Mutating a minibinder against an integration host factor-like protein

The target was the integration host factor-like helix-two turn-helix domain-containing protein from Actinomycetota.

Target sequence, possibly one domain of the protein: MAIPTLSPEQLQSARSAATQARRARADFKNRLRRGELTLGQALDQAAGDDVLAHIKVVDLLKALPRVGEKRAAAIMERLDIAPNRRVRGLGHHQIAGLKKEFH

Starting minibinder, 92 residues: PELSEEELRRLAEELELDEEEARAFIEVYRRAAPIFDRPQIAANYLIYLGPGFGFEDLLANPPEFLELLERFRRGEIEDPEEVRREARRLAQ

Backbone model:
Amino acid sequence: MAIPTLSPEQLQSARSAATQARRARADFKNRLRRGELTLGQALDQAAGDDVLAHIKVVDLLKALPRVGEKRAAAIMERLDIAPNRRVRGLGHHQIAGLKKEFH
Amino acid sequence: PELSEEELRRLAEELELDEEEARAFIEVYRRAAPIFDRPQIAANYLIYLGPGFGFEDLLANPPEFLELLERFRRGEIEDPEEVRREARRLAQ
């Protein structure tokens, strides 16, 4: 058997990255909540970042002022976005629809 | 011996996975573990895939992921970083 083992450094780096990713996603949603980012800006930034692209669309929408579970679900249903969809899984049409909803 | 469900859920918590991600992580582990000779090696490679990795997306395309791991086991891919890059591409 010749599958190489991962070094302790590789494993520690991966564990640290998980913590950093959780903090980055929380901070990103807080910036939306505080109005420091529009939804359109958030979608554009997440498209270029694997960590942010992993955020669920419903959670991103619920970070916006006055958007709760019910309103987020209604918007996603109208745009044909599955309930558990992550930002990375959005098509061009769906992204455009979300941007239009909040302009 | 394979890691228990309790051990796998502890790992998922350390990786900051939500409930859906944790279920997917455990299922990916169960499919990957027979390919590796030792359960710790399989678990360590899943940890190595890193943050933002979509375990649930791999479950949507299991044959390609399992074939990637088989190629790695056979020595057709020698670099763990190449395996990581390919797995992340498949989950996109």

All structures and binding outcomes here were predicted by a model, so experiments might show something different.

The first mutation, E21Y, was expected to weaken binding relative to the starting design. Glu21, in the binder's second helix, had made a hydrogen bond to the target's His54, and with tyrosine there the complex could not be modelled reliably. Trading a carboxylate for a large neutral ring probably suited this polar, basic patch poorly. The starting design remained the current lead.

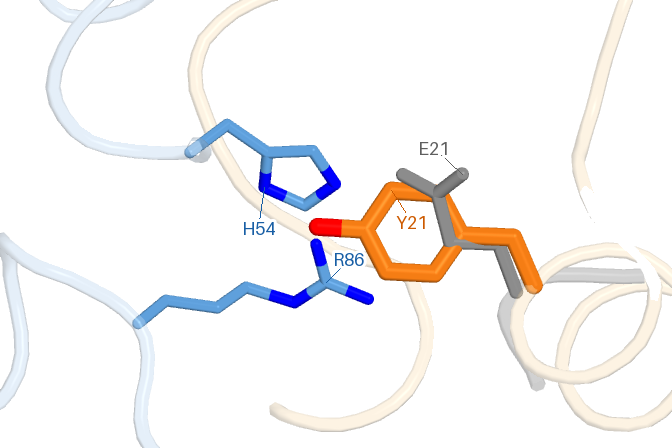
E21Y laid onto the earlier design's pose, with the old side chain in gray, the new one in orange and the target's His54 and Arg86 in blue. Throughout, dashed lines are the polar contacts of just the one model drawn; a bond that most other predictions lack is treated as absent in the text.

With D79S, predicted binding appeared unaffected. Neither aspartate nor serine at this binder loop position kept up any contact with the target, which may be why the charge was dispensable. Elsewhere, the binder's Pro51 came to rest against the target's Ala18, without evident benefit. The mutation was not kept.

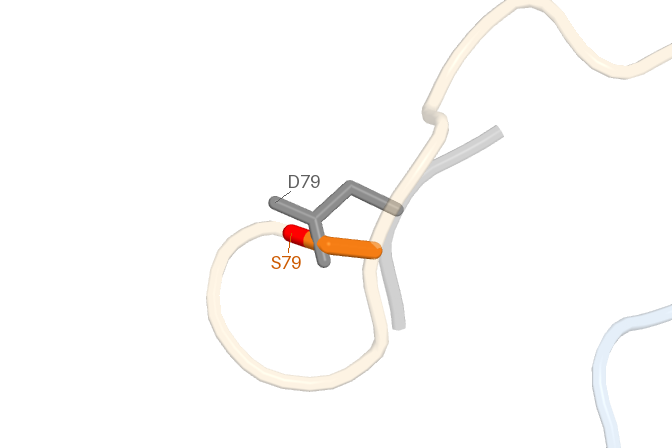
D79S, with no target residue near enough to draw.

Judged against the current lead, the variant combining P51F and E56R had a looser modelled hold on the target. The binder's Pro51, in a loop, had no consistent partner, while its Glu56, in the fourth helix, had formed a salt bridge with the target's Arg86. The variant gave no dependable bound arrangement. Placing arginine opposite arginine was a plausible cause, although the bulky phenylalanine could also have contributed. Both mutations were dropped.

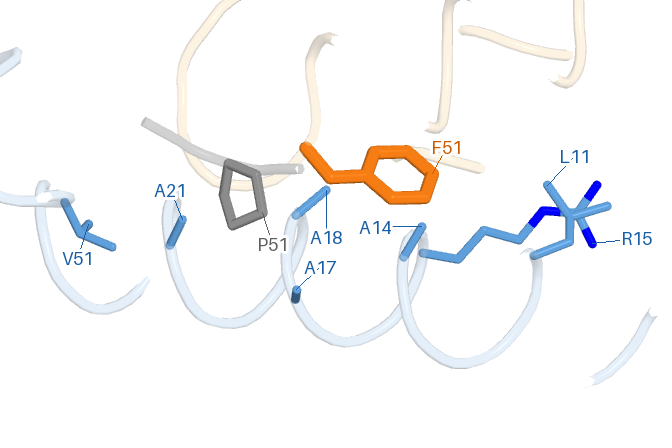
P51F among the target's Leu11, Ala14, Arg15, Ala17, Ala18, Ala21 and Val51.

For D37G, the computed effect on binding was essentially nil. The binder's Asp37 lay in a loop without lasting target contact, and glycine made none either. The contact between binder Pro51 and target Ala18 turned up again, as it had with D79S, and the current lead stayed unchanged.

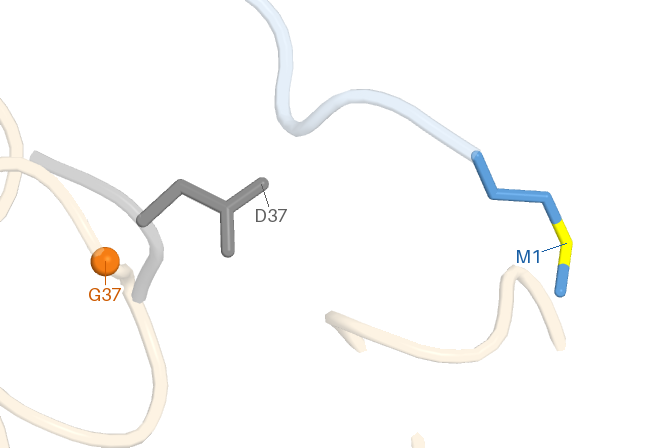
D37G near the target's Met1.

N44M was predicted to weaken binding. Asn44, in the binder's third helix, had rested against the target's Leu11, and the methionine variant could not be placed on the target with confidence. Methionine might look like a natural partner for leucine, but its longer side chain may not have fitted the space that asparagine occupied. Asn44 stayed.

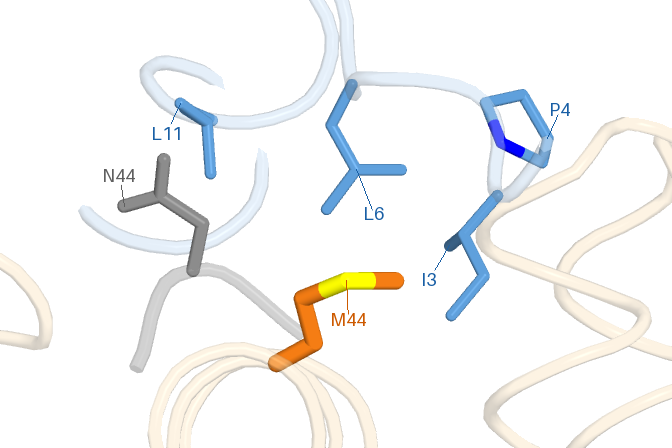
N44M laid onto the earlier design's pose, with the target's Ile3, Pro4, Leu6 and Leu11.

In the presence of E56K, modelled binding appeared diminished. The mutation removed the acidic side chain that had paired with the target's Arg86, and no reliable complex emerged. This time the charge reversal in the binder's fourth helix came alone, so it was enough by itself to do the damage. A lost salt bridge and repulsion from the target's Arg86 and Lys56 were the likely reasons. Glu56 was retained.

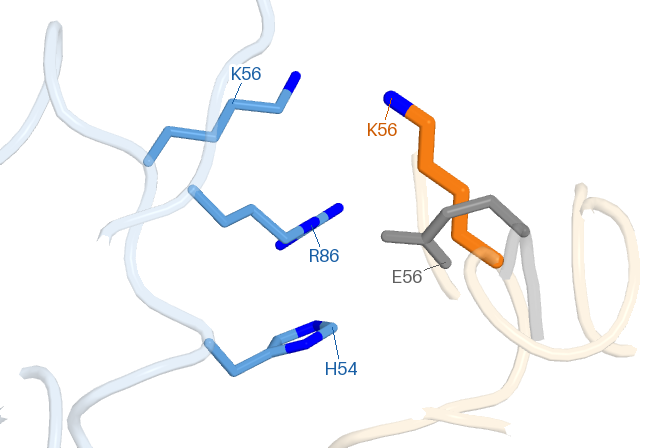
E56K beside the target's His54, Lys56 and Arg86.

Compared with the current lead, the F72L variant had a firmer predicted grip. Phe72, in the binder's fifth helix, had lain against the target's Ile3 and Pro4, and leucine touched the same residues. The contacts alone therefore did not explain the gain, though a smaller aliphatic side chain may have fitted this nonpolar stretch more comfortably than a rigid ring. This variant became the current lead.

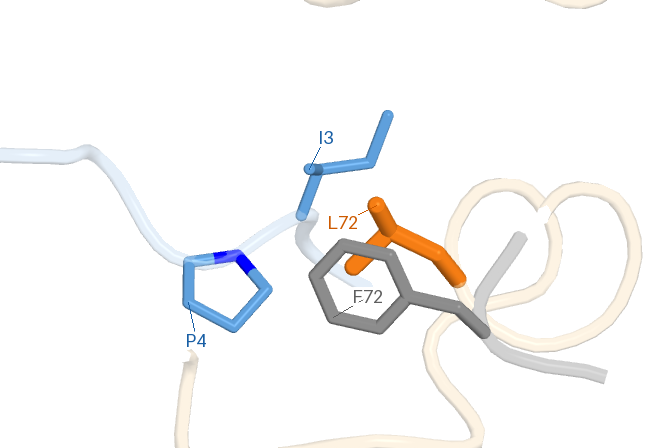
F72L next to the target's Ile3 and Pro4.

For L17M together with P51G, the computed effect on binding was favorable. Both sat in binder loops. Leu17 had made no regular contact, and methionine only grazed the target's Arg22. Pro51 had leaned on the target's Ala17 in the current lead, whereas Gly51 made a backbone hydrogen bond to Arg22. The binder's Leu15 also gained a contact with target Arg15 and a backbone hydrogen bond to Arg22, while binder Glu16 shifted from Arg22 to the neighboring Arg23. Glycine's flexibility may have let the loop turn a carbonyl toward the arginine, but neither mutation was tested alone. Both were carried forward alongside F72L.

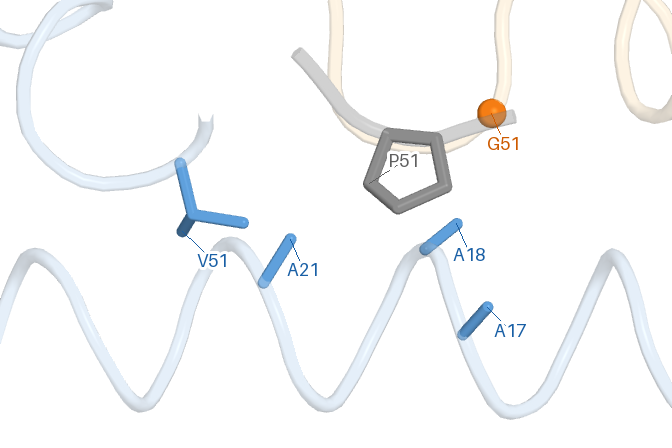
P51G with the target's Ala17, Ala18, Ala21 and Val51.

F36Q was expected to weaken binding severely. Phe36, in a binder loop, had pressed against the target's Ile3, and with glutamine the binder's position on the target became uncertain. An isoleucine side chain offers an amide no hydrogen-bonding partner, so the result suggested that this spot needed a hydrophobic surface. The mutation was discarded.

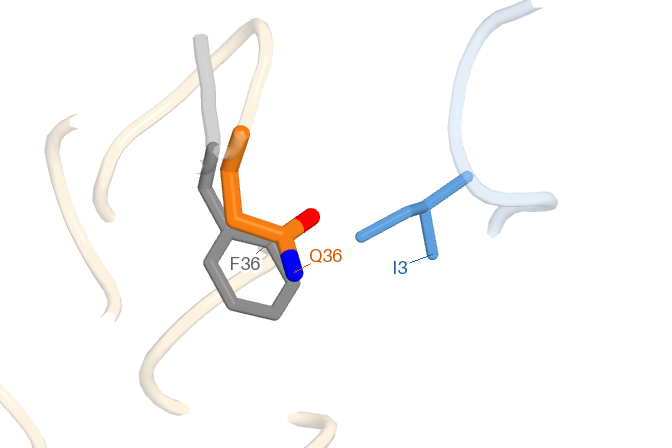
F36Q beside the target's Ile3.

With I47A and R73E, predicted binding appeared greatly diminished. Ile47, in the binder's third helix, had lain against the target's Arg15, while alanine merely brushed target Leu11 and Ala14. Arg73, in the binder's fifth helix, had contacted the target's Ile3, which glutamate scarcely reached. Binder Leu15 lost its backbone hydrogen bond to target Arg22, and binder Glu16 gave up its packing and salt bridge with target Arg23, moving back to Arg22. A new contact between binder Ile41 and target Ile3 did not compensate. Both mutations removed nonpolar surface, since even arginine has a long hydrocarbon stem, and either could have driven the loss. Neither was kept.

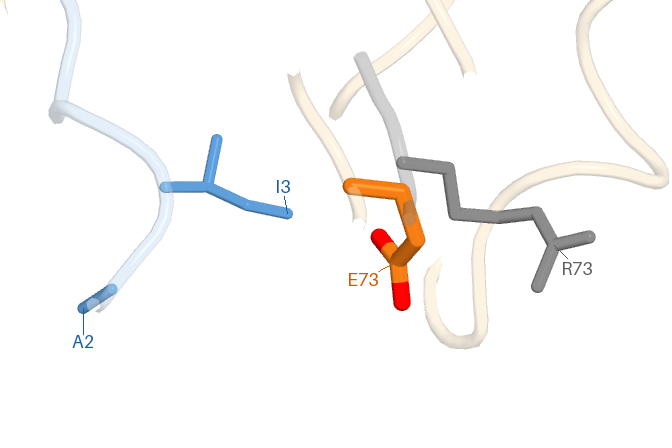
R73E near the target's Ala2 and Ile3.

Set against the current lead, the Q92K variant's modelled hold was neither firmer nor looser. This was the binder's last residue, and neither glutamine nor lysine engaged the target consistently in this comparison. A mobile chain end could probably leave the added charge in solvent. Gln92 stayed.

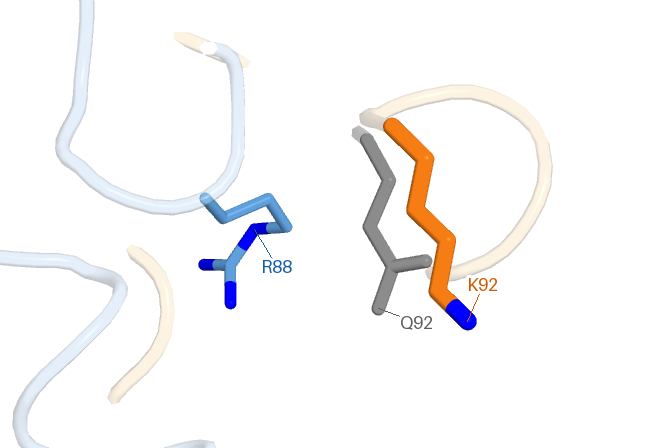
Q92K with the target's Arg88.

The combination of E16Q and R73N had an unfavorable predicted effect. The binder's loop residue Glu16 had touched the target's Thr19 and Arg23 and formed a salt bridge with the latter, whereas glutamine only skimmed Thr19, Arg22 and Arg23. In the binder's fifth helix, Asn73 still contacted target Ile3, as arginine had. The target's His54 also exchanged a hydrogen bond with the backbone of binder Gly54 for bonds with binder Asp57 and the backbone of binder Phe53. The lost charge pair was a reasonable suspect, but its effect could not be separated from that of R73N. Both mutations were set aside.

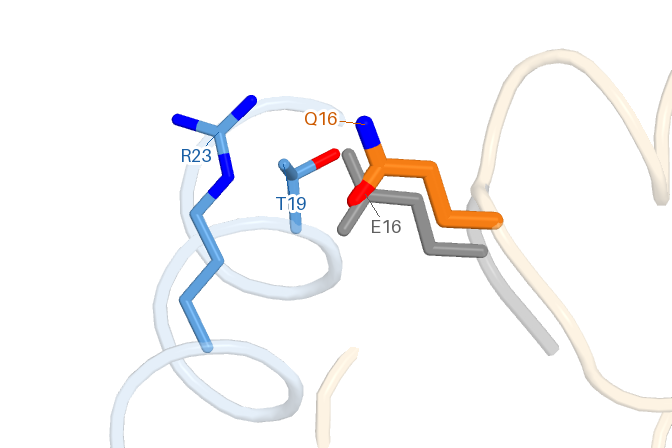
E16Q beside the target's Thr19 and Arg23.

L72Y was predicted to reduce binding. Tyrosine preserved leucine's contacts with the target's Ile3 and Pro4 and even added a hydrogen bond to the Pro4 backbone, but the binder's Tyr45 lost its contact with Ile3. Leucine had now outperformed both phenylalanine and tyrosine here, suggesting that an aromatic ring crowded the surrounding cluster at a cost that the hydrogen bond could not repay. The current lead kept Leu72.

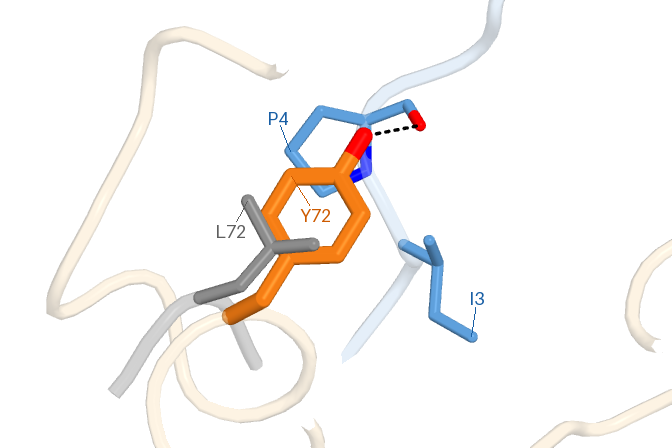
L72Y next to the target's Ile3 and Pro4.

When G51Y and P80H were introduced together, computed binding appeared sharply diminished. The binder's Gly51 had supplied a backbone hydrogen bond to target Arg22, and its Pro80, in the sixth helix, had sat against target Leu6. No trustworthy arrangement was found for the variant, so its new contacts were unknown. Tyrosine may have disfavored the loop shape that glycine allowed, and histidine may have been too large or polar beside the leucine. Neither mutation went forward.

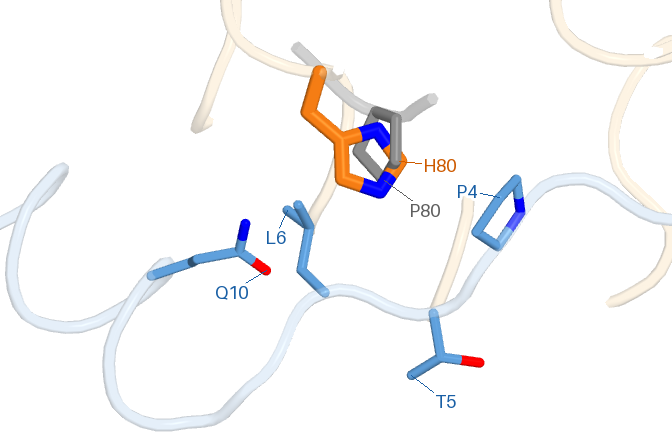
P80H with the target's Pro4, Thr5, Leu6 and Gln10.

Relative to the current lead, the F36V variant had a looser predicted hold. Valine in this binder loop still reached the target's Ile3, and the setback was smaller than with glutamine. Taken together, these variants suggested that hydrophobicity preserved part of the interaction, while phenylalanine's broad ring covered Ile3 better. Phe36 was retained.

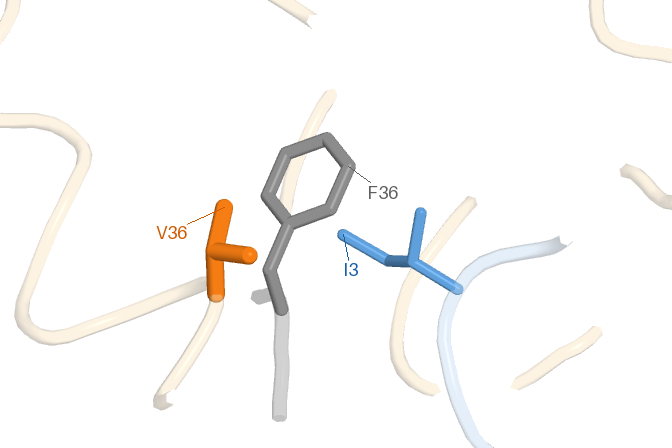
F36V beside the target's Ile3.

For P62L, the modelled effect on binding was favorable. Neither proline nor leucine at this position in the binder's fifth helix had a persistent target contact, so the interface offered no explanation. An indirect effect on the helix or the binder's own packing was possible. The mutation joined the current lead.

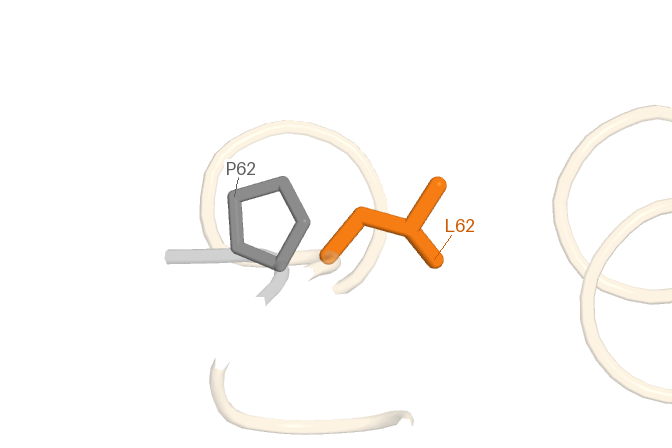
P62L, with no target residue close enough to show.

G52V combined with L72V was expected to improve binding. The binder's loop residue Gly52 had made a backbone hydrogen bond to the target's Arg25, and valine kept it while adding contacts with target Ala17 and Ala21. Alanines leave room on a helix face that a small branched side chain can fill. In the binder's fifth helix, Val72 held on to target Ile3 but no longer reached Pro4. Binder Leu69 gained a contact with Ile3, and binder Asp37 with target Ala2. Meanwhile, binder Tyr45 lost its packing and hydrogen bond with target Pro4, and binder Leu15 lost its backbone bond to target Arg22. The new packing may have outweighed those losses, although neither mutation could be credited alone. Both were kept.

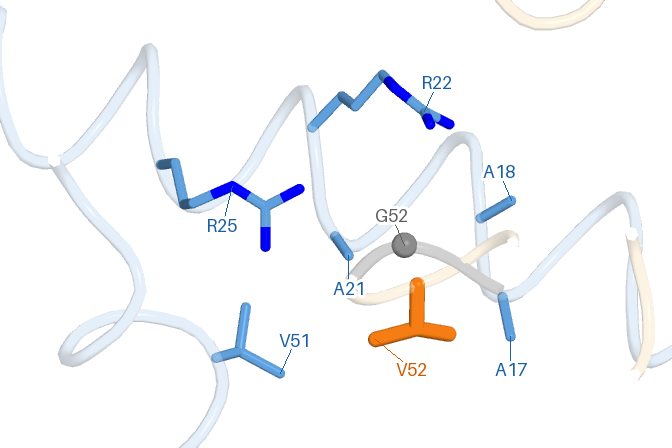
G52V among the target's Ala17, Ala18, Ala21, Arg22, Arg25 and Val51.

That variant was the best overall. It differed from the start by L17M, P51G, G52V, P62L and F72V, the last reached by way of leucine. Its predicted binding was far better than the starting design's, and its interface was modelled with confidence.

Final sequence: PELSEEELRRLAEELEMDEEEARAFIEVYRRAAPIFDRPQIAANYLIYLGGVFGFEDLLANLPEFLELLERVRRGEIEDPEEVRREARRLAQ

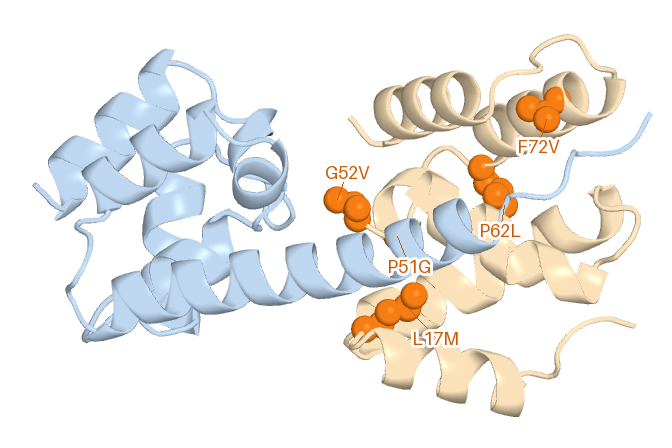
The whole final complex, with the target in pale blue, the binder in pale orange and the side chains that differ from the start as orange spheres.

The predictions favored a closely fitted, largely hydrophobic surface around the target's N-terminal stretch. The binder's Phe36, Tyr45, Leu69 and Val72 gathered around target Ile3, while its Tyr45, Tyr48 and Pro80 met target Leu6. Binder position 36 did best with an aromatic ring, whereas position 72 did better with an aliphatic side chain. Next to target Leu11, the binder's compact Asn44 was preferred to methionine.

Along the adjoining target helix, the favored design placed Leu15 and Ile47 against target Arg15. Its Gly51 and Val52 offered backbone hydrogen bonds to target Arg22 and Arg25, with the valine also covering target Ala17 and Ala21. Acidic binder residues matched the target's positive charges, with Glu16 facing Arg23, Glu20 facing Lys56, Glu21 facing Arg22, Glu56 facing Lys56 and Arg86, and Asp57 facing Arg86. Outside the contact surface, leucine was preferred to proline at binder position 62.

The clearest things to avoid in the binder were a positive charge at 56, tyrosine at 21 or 72, methionine at 44, and a polar or smaller residue at 36. Shortening Ile47, neutralizing Glu16, replacing Arg73 or Pro80, and putting an aromatic ring at 51 also looked risky, though each was tried only alongside another mutation. Overall, the predictions favored nonpolar side chains sized to the target's hydrophobic patches, with carboxylates and backbone carbonyls facing its basic residues.